The starting design was an antibody Fv modelled against a DUF1858 domain-containing protein from Bacillota. Every structure and outcome here came from computation, not from an assay.

Target sequence: MAKQIKLSQTVYELVTAYPEIVPILVSIGLDGVTNPALLNTAGRFMTLPKGAQMKQIPLSQIVATLTENDFEVIADD

Starting design: VH: QVQLVQSGAEVKKPGASVKVSCKASGYTFTDEEIHWVRQAPGQGLEWMGYIYPQYGIKKYNEKFKGKATMTSDTSASTAYMELSSLRSDDTAVYYCARDKDISPPYFVYWGQGTTVTVSS VL: DIVMTQSPSTLSASVGDRVTITCKASQSVLKFLAWYQQKPGKAPKLLISDATNLQSGVPSRFSGSGSGTEFTLTISSLQPDDFATYFCQQADNGILTFGQGTKLEIK

Here is the predicted structure of the unmutated complex.
Amino acid sequence: MAKQIKLSQTVYELVTAYPEIVPILVSIGLDGVTNPALLNTAGRFMTLPKGAQMKQIPLSQIVATLTENDFEVIADD
Amino acid sequence: QVQLVQSGAEVKKPGASVKVSCKASGYTFTDEEIHWVRQAPGQGLEWMGYIYPQYGIKKYNEKFKGKATMTSDTSASTAYMELSSLRSDDTAVYYCARDKDISPPYFVYWGQGTTVTVSS
Amino acid sequence: DIVMTQSPSTLSASVGDRVTITCKASQSVLKFLAWYQQKPGKAPKLLISDATNLQSGVPSRFSGSGSGTEFTLTISSLQPDDFATYFCQQADNGILTFGQGTKLEIK
Repeated sequence: MAKQIKLSQTVYELVTAYPEIVPILVSIGLDGVTNPALLNTAGRFMTLPKGAQMKQIPLSQIVATLTENDFEVIADD
Repeated sequence: QVQLVQSGAEVKKPGASVKVSCKASGYTFTDEEIHWVRQAPGQGLEWMGYIYPQYGIKKYNEKFKGKATMTSDTSASTAYMELSSLRSDDTAVYYCARDKDISPPYFVYWGQGTTVTVSS
Repeated sequence: DIVMTQSPSTLSASVGDRVTITCKASQSVLKFLAWYQQKPGKAPKLLISDATNLQSGVPSRFSGSGSGTEFTLTISSLQPDDFATYFCQQADNGILTFGQGTKLEIK
């Protein structure tokens, strides 16, 4: 069964629920997640859409990469 | 100059719905979350949730799930919040607010507020 | 949810006084805490972000301190323009809650 995530979750929530997401986030340019101090500070309010905007990466590419790696992006509330 | 301009006051009967608008200017509308905050008469502030217009991503305070529906119209640079099945305790001032670009959600920019009155 | 409790609920003070308002969180919010000022009929105005960072245009008589669960807003020398209601707000982990407010009244 695919691992389900919402785009409104913070990076901190995602990494805590699914540690295996870290290499994927690094591959899309969110390498700060490997720094515990940054994860526990900025990561508590950073989301994948905000990260995409900051890095000028299409969110669709991030979602595609996650889908290829056994994640399913489900609808927000 | 960033501005958030909200729709005018509304008076509604119980059971009706209301849709409050928040028109944004002075920045790229799709780049930033729009948050909604309510304040009942003589009460404090309650965070209701946000919409991120670029992708239509929403996060609701659990208290308001099923009550509030947030949407946006990118072509009009406008966010909306609809309240359904209104009750007298939904009487409040409703604000839209925006945080600063790179910080946690601390609200630098506020709309003027929209008073919604629900009377039987 | 993280409950933010302000004290006192009402504070009476005179121009020139040093006043202190306290905000306690039910669990640690690290430094993700803001203070707002609100006057009747107006939207709140952000005074302090990240517990201690004074916002542009806010007078230097305002200061914030604290981290974790206990935070303080201090006005070093109260001015007539400072009579208002003050709210703290936590921003940890994308869920926002406000304190119930402290009304600062002229004595």

Binder residues carry HC (heavy chain) or LC (light chain) and are numbered sequentially along each chain. Residues without a prefix belong to the target.

CDR-H2 covered a largely nonpolar patch, with HC Y52, HC Y55 and HC I57 gathered around P49 and reaching L7, S8, K50 and L59. Nearby, HC E33 formed a salt bridge with K50, and HC D31 hydrogen-bonded to Q53. Framework residues HC Y60 and HC K65 met D77. HC P104 and LC F32 lay against F45, while LC L30, LC D92 and LC N93 surrounded R44.

## Variant 1: HC P104W

HC P104W scored level with the start, which remained the current lead. Proline at this CDR-H3 position rested on F45, and so did tryptophan. The much larger ring found no additional partner, which may be why it brought no benefit.

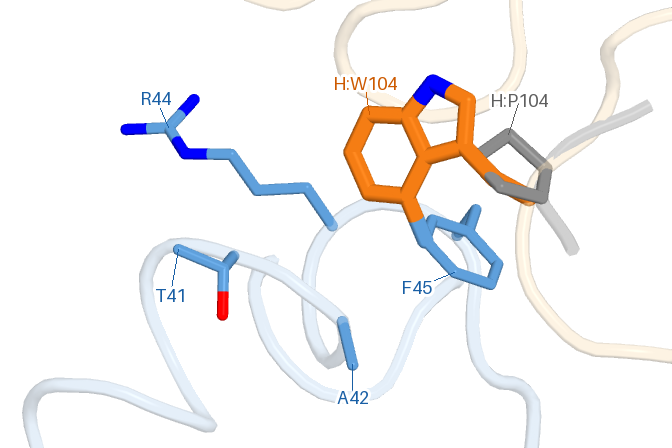
HC P104W beside target T41, R44 and F45, with the old side chain in gray, the new one in orange and target residues in blue. Only one of the repeated predictions is pictured each time, with dashes for its possible hydrogen bonds; the text goes by what most predictions agree on, which may be fewer bonds.

## Variant 2: HC D99E

HC D99E gave a predicted gain and became the current lead. The CDR-H3 aspartate had only grazed K50, whereas glutamate formed a salt bridge with it. The extra methylene probably carried the same negative charge close enough to pair with the lysine.

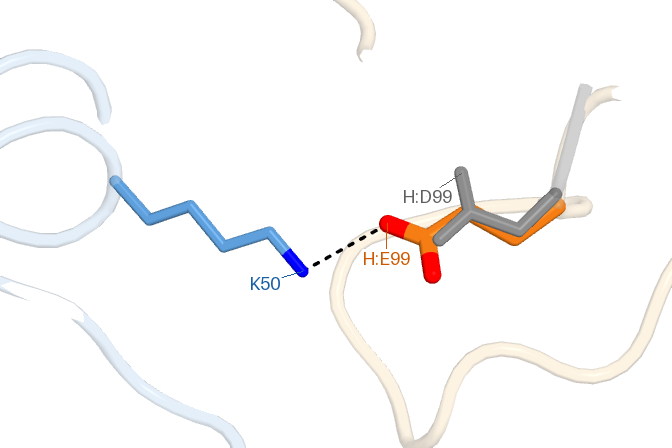
HC D99E with target K50.

## Variant 3: HC Y55D, LC N93D

Together, HC Y55D and LC N93D scored far below the current lead. The tyrosine had covered P49 and L59. The asparagine had hydrogen-bonded to T10, leaned on E13 and made a backbone hydrogen bond with R44. The variant could not be placed reliably, so its contacts were unknown. An acid would plausibly suit neither the nonpolar patch nor the neighborhood of E13, but the effects could not be separated.

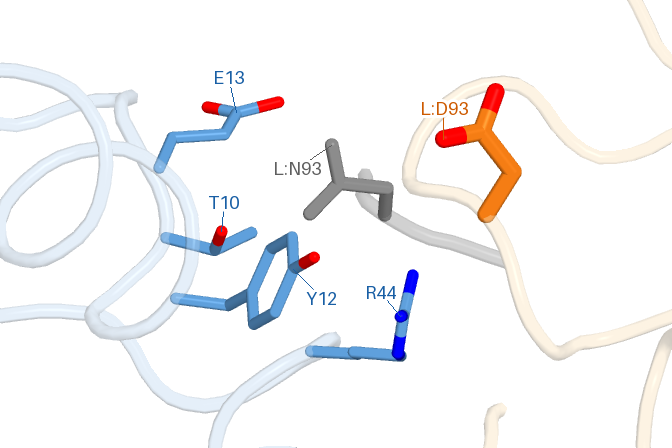
LC N93D among target T10, Y12, E13 and R44.

## Variant 4: LC N93S

LC N93S alone caused a large predicted loss. No trustworthy binding geometry emerged. Serine is polar but shorter than asparagine, and may have been unable to reproduce the amide's fit between T10, E13 and R44. Keeping this CDR-L3 position neutral and polar was evidently not enough.

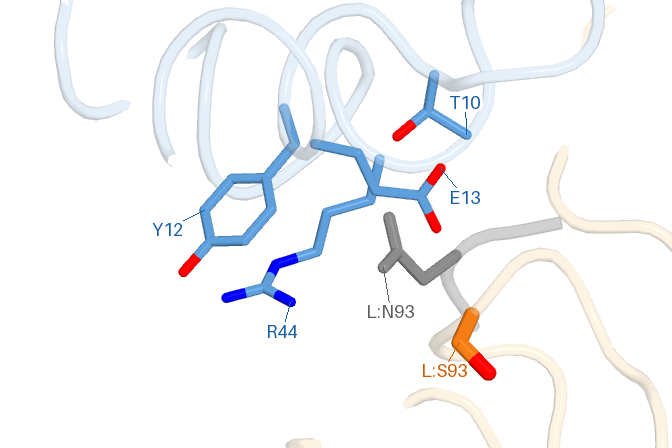
LC N93S near target T10, Y12, E13 and R44.

## Variant 5: HC I57V, LC D92A

With HC I57V and LC D92A, the modelled interaction got weaker. Valine still met L7 and S8 but no longer reached P49 or D76. Alanine traded the salt bridge with R44 for a backbone hydrogen bond. Elsewhere, HC Y60 lost its backbone bond to D77, and LC N93 let go of T10 and E13. The cost could have come from either swap or from these wider shifts.

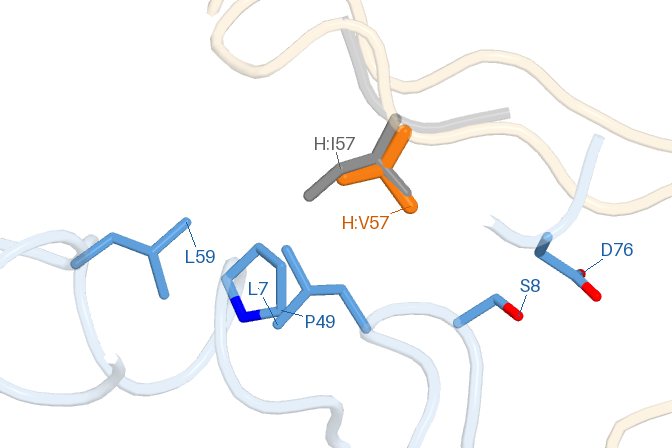
HC I57V with target L7, S8, P49, L59 and D76.

## Variant 6: HC E99D, LC F32W

The pair HC E99D and LC F32W was disfavored by the calculation. Returning to aspartate removed the salt bridge from that position to K50, which probably contributed, given variant 2. In CDR-L1, tryptophan kept the phenylalanine's contact with T41 but not with R44. LC N93 also moved off E13, and new packing between HC D31 and Q53 did not compensate.

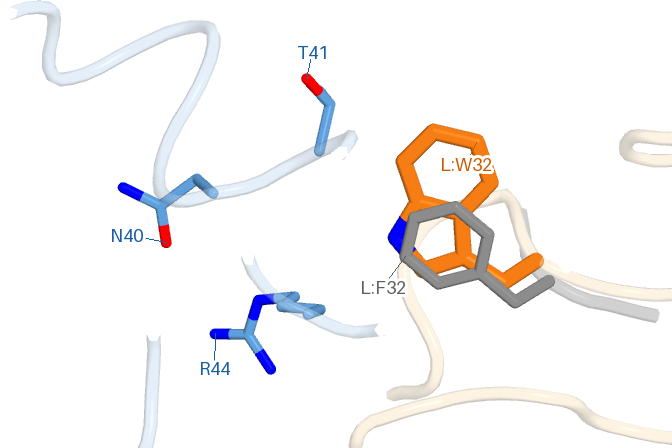
LC F32W beside target N40, T41 and R44.

## Variant 7: HC E33S, HC S103V

HC E33S with HC S103V was predicted to diminish binding sharply. The glutamate had lain along K50 and paired with its charge, while HC S103 had only brushed F45 and K50. The new complex was too uncertain to interpret. Removing an acid near the lysine and adding a branched nonpolar group there were both possible causes.

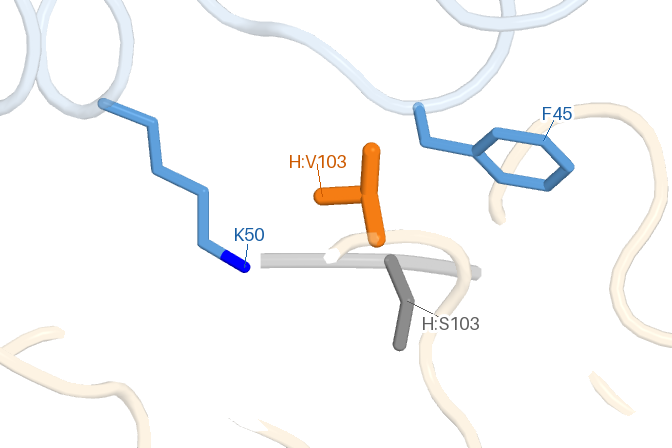
HC S103V near target F45 and K50.

## Variant 8: HC P104V, LC L30I

HC P104V and LC L30I left the prediction essentially unchanged and were not kept. Valine sat on F45 as proline had, and isoleucine added N40 to the leucine's contact with R44. HC I102 also settled against K50 and Q53, and HC P105 against F45. The added contacts did not translate into an advantage.

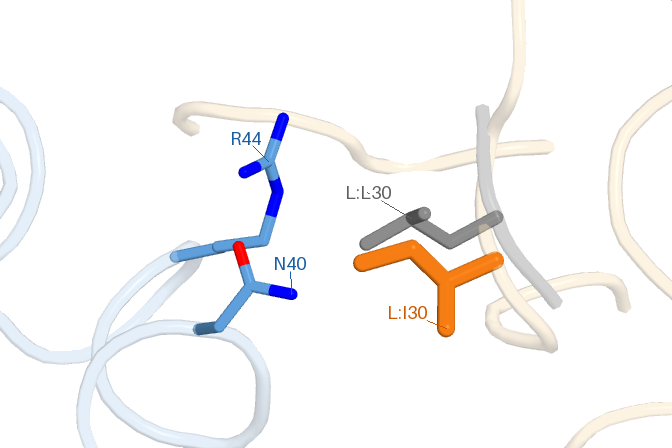
LC L30I with target N40 and R44.

## Variant 9: LC F32R

LC F32R scored below the current lead. Phenylalanine had lain against T41 and R44. Arginine hydrogen-bonded to the N40 backbone and still touched R44, but it brought like charges together, and LC L30 lost its own contact with R44. Repulsion and poorer packing likely outweighed the new bond.

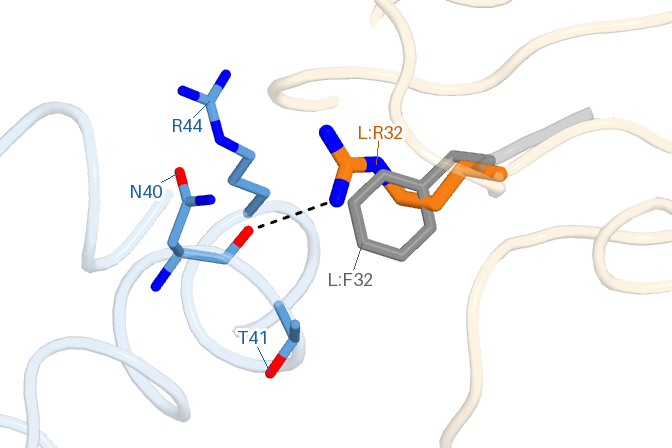
LC F32R beside target N40, T41 and R44.

## Variant 10: HC P104M, HC P105V

The adjacent swaps HC P104M and HC P105V produced a predicted loss. Methionine stayed on F45, valine engaged that ring more fully than its proline had, and HC I102 gained contacts with K50 and Q53. These contacts did not explain the result. Removing both prolines may have made CDR-H3 less rigid, though neither swap was tested alone.

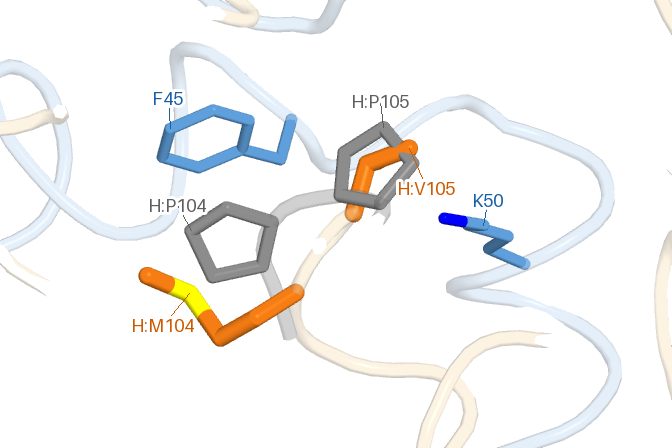
HC P104M and HC P105V with target F45 and K50.

## Variant 11: HC Q54K, HC I102L

HC Q54K plus HC I102L was favored by the calculation, and both swaps entered the current lead. Lysine gave up the glutamine's hydrogen bond to Q53 and hardly reached it, while leucine lay on M54 just as isoleucine had. HC D31 exchanged a hydrogen bond to Q53 for packing. Leucine may have fitted the methionine better, but the contacts offered no clear explanation.

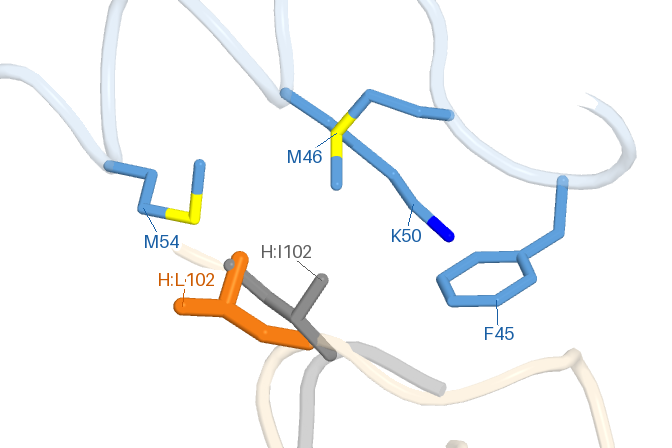
HC I102L among target F45, M46, K50 and M54.

## Variant 12: HC K59E, LC D92E

After HC K59E and LC D92E, the modelled interaction got much weaker. The lysine had rested on S8 and the aspartate had paired with R44, but no dependable structure showed what replaced those contacts. The charge reversal may have been unwelcome near the target's acidic D77, or the longer light-chain acid may have fitted poorly beside R44.

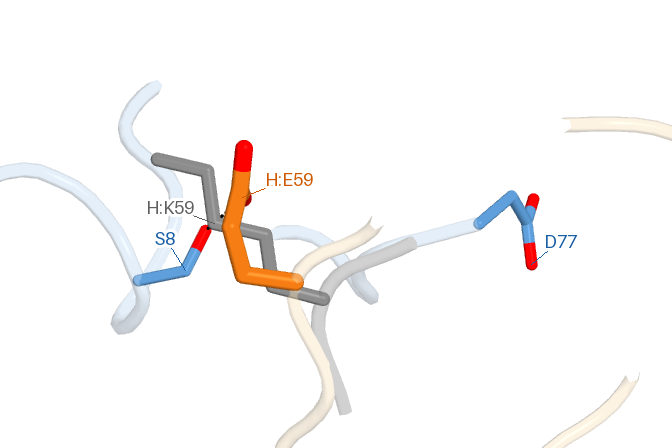
HC K59E near target S8 and D77.

## Variant 13: LC N93F

LC N93F scored far below the current lead. Phenylalanine preserved the backbone bond with R44 but left T10 and E13 to lie against Y12 and R44. LC F32 lost contact with R44, and HC D31 and HC Y52 lost hydrogen bonds to Q53. A bulky ring seemed a poor substitute for the compact amide, with effects that spread to the heavy chain.

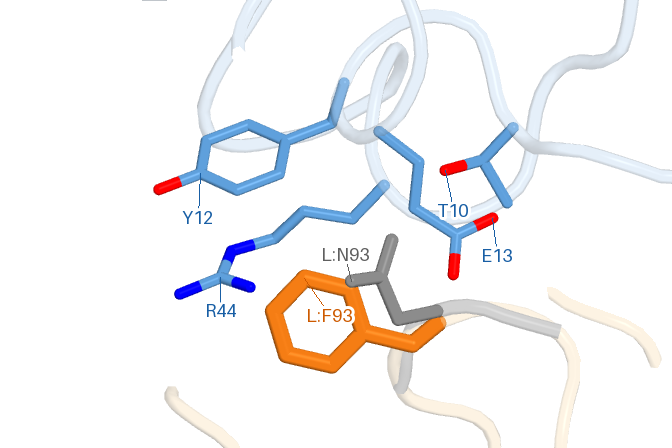
LC N93F with target T10, Y12, E13 and R44.

## Variant 14: HC Y52W

HC Y52W made no appreciable difference to the prediction, so the current lead stood. Tryptophan covered P49 and K50 as tyrosine had, but lacked its hydrogen bond to Q53, which now bonded to HC K54. HC E33 disengaged from K50, and HC Y60 lost its backbone bond to D77. Either aromatic ring appeared adequate here.

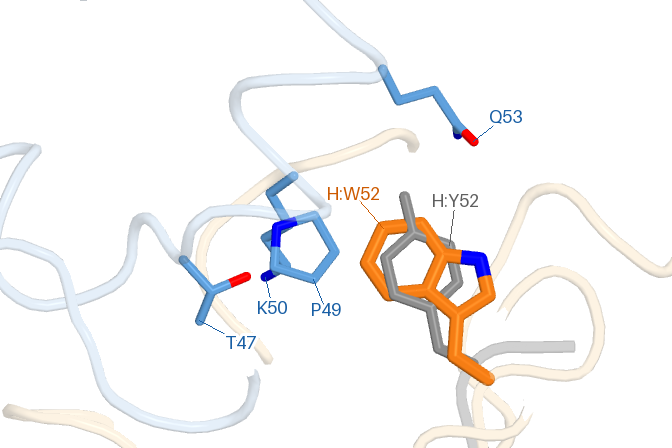
HC Y52W beside target T47, P49, K50 and Q53.

## Variant 15: LC F32Q, LC N93Y

Combining LC F32Q and LC N93Y was predicted to diminish binding. Glutamine stayed on F45 and hydrogen-bonded to the T41 backbone, but gave up the ring's packing against T41 and R44. Tyrosine behaved like the phenylalanine of variant 13, leaving T10 and E13 for Y12 and R44. LC G94 gained a backbone bond with R44, and the bonds around Q53 rearranged. Those changes may have made this loss milder than that one.

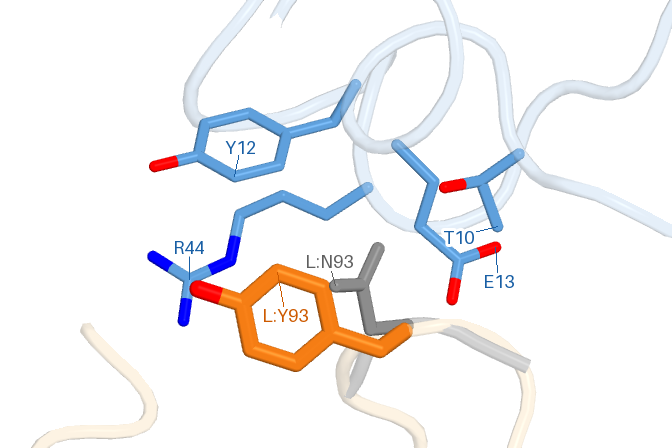
LC N93Y among target T10, Y12, E13 and R44.

## Variant 16: HC I57V, LC F32L

HC I57V with LC F32L scored above the current lead and replaced it. Valine again kept L7 and S8 while releasing P49 and D76. Leucine left T41 and only skimmed R44 and F45. HC E33 lost its hold on K50, but HC K54 and HC Y55 gained hydrogen bonds to Q53, and HC D31 switched from a backbone bond to a side-chain bond there. Since both new side chains touched less, the benefit may have come from the Fv resettling around Q53.

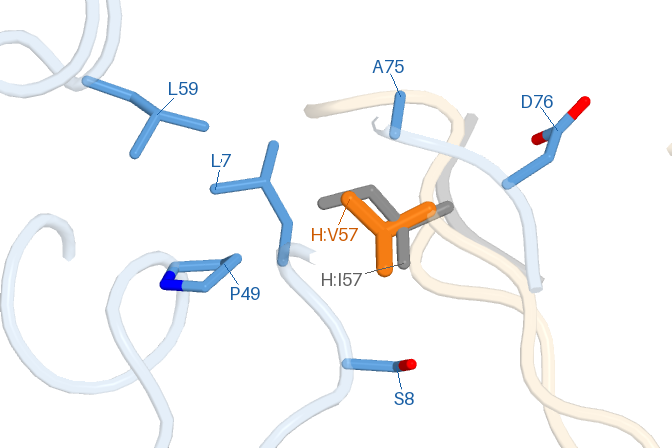
HC I57V near target L7, S8, P49, L59, A75 and D76.

## Variant 17: HC P104E, LC D92A

HC P104E and LC D92A together were predicted to boost binding and were carried forward. Glutamate largely withdrew from F45, and alanine again replaced the R44 salt bridge with a backbone hydrogen bond. HC P105 and LC L32 closed onto F45 and HC L102 onto K50, while LC N93 lost its bonds to T10 and R44. Better nonpolar packing may have outweighed the polar losses. Both swaps from variant 5 had now appeared in gains, suggesting that their effects depended on the accompanying changes.

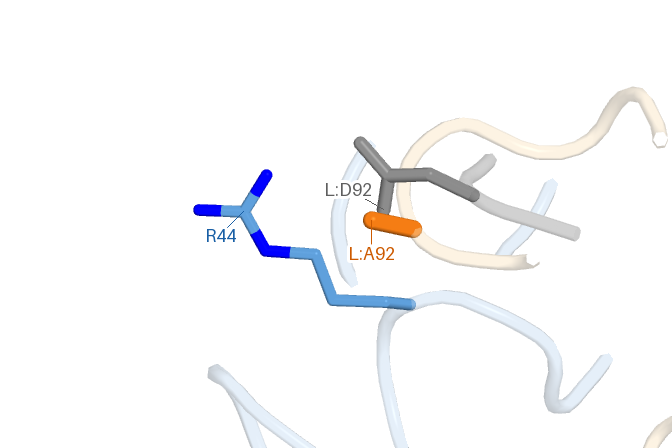
LC D92A with target R44.

## Variant 18: HC Y50I, LC G94Q

The calculation strongly disfavored HC Y50I combined with LC G94Q. The tyrosine had made only glancing contact with S8 and T47, and the glycine had bonded backbone to backbone with R44. The variant's placement was unresolved. A side chain in place of glycine may have obstructed that close approach, or the tyrosine may have supported the neighboring loops.

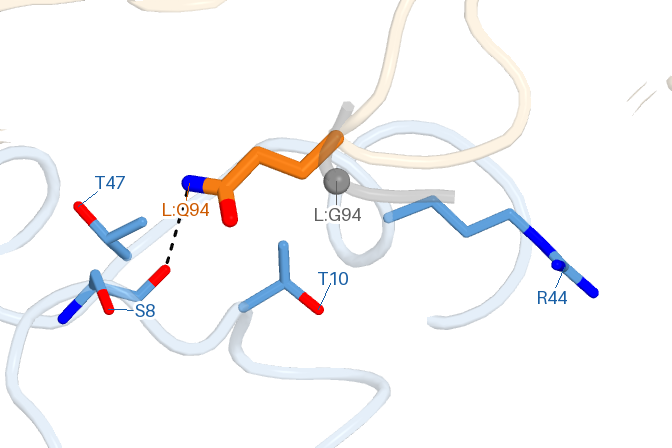
LC G94Q beside target S8, T10, R44 and T47.

## The final design

Variant 17 was the best overall. It scored far above the start and had a confidently predicted interface. It carried HC Q54K, HC I57V, HC D99E, HC I102L, HC P104E, LC F32L and LC D92A.

Final design: VH: QVQLVQSGAEVKKPGASVKVSCKASGYTFTDEEIHWVRQAPGQGLEWMGYIYPKYGVKKYNEKFKGKATMTSDTSASTAYMELSSLRSDDTAVYYCAREKDLSEPYFVYWGQGTTVTVSS VL: DIVMTQSPSTLSASVGDRVTITCKASQSVLKLLAWYQQKPGKAPKLLISDATNLQSGVPSRFSGSGSGTEFTLTISSLQPDDFATYFCQQAANGILTFGQGTKLEIK

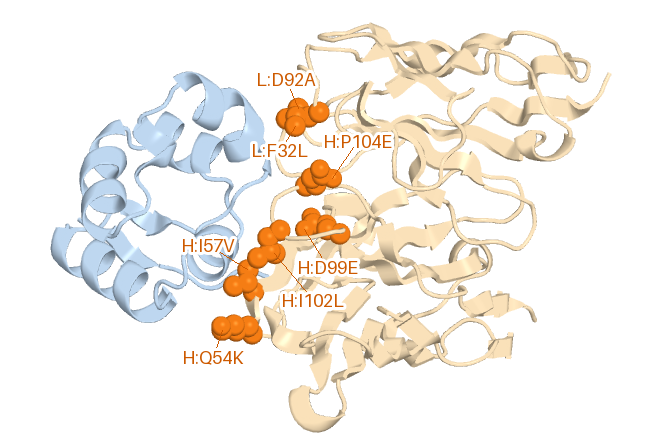
The whole final complex, with the target in pale blue, the binder in pale orange and side chains that differ from the start as orange spheres.

## What the predictions favored

On the helix bearing K50, the predictions favored an acid long enough to reach the lysine. HC D99E was the only gain traced to a single swap. Around it, the final design placed aromatic rings at HC Y52 and HC Y55 over P49, an aliphatic side chain at HC L102 against M54, and hydrogen-bonding groups at HC D31, HC K54 and HC Y55 toward Q53. HC V57 and HC K59 covered the L7 and S8 loop, and HC Y60 and HC K65 met D77.

Around R44 and F45, the favored arrangement combined nonpolar packing from HC P105 and LC L32 with backbone hydrogen bonds from LC A92 and LC G94. The salt bridge to R44 was dispensable in that setting, and HC position 104 accepted varied side chains. Asparagine was preferred at LC position 93: every variant that replaced it scored lower, although its original hydrogen bonds were absent from the final model and so may not be the whole reason.

The predictions argued against arginine at LC position 32, beside R44. With less certainty, because the swaps came in pairs, they also argued against acids at HC positions 55 and 59, removing both CDR-H3 prolines, and replacing HC E33, HC Y50 or LC G94.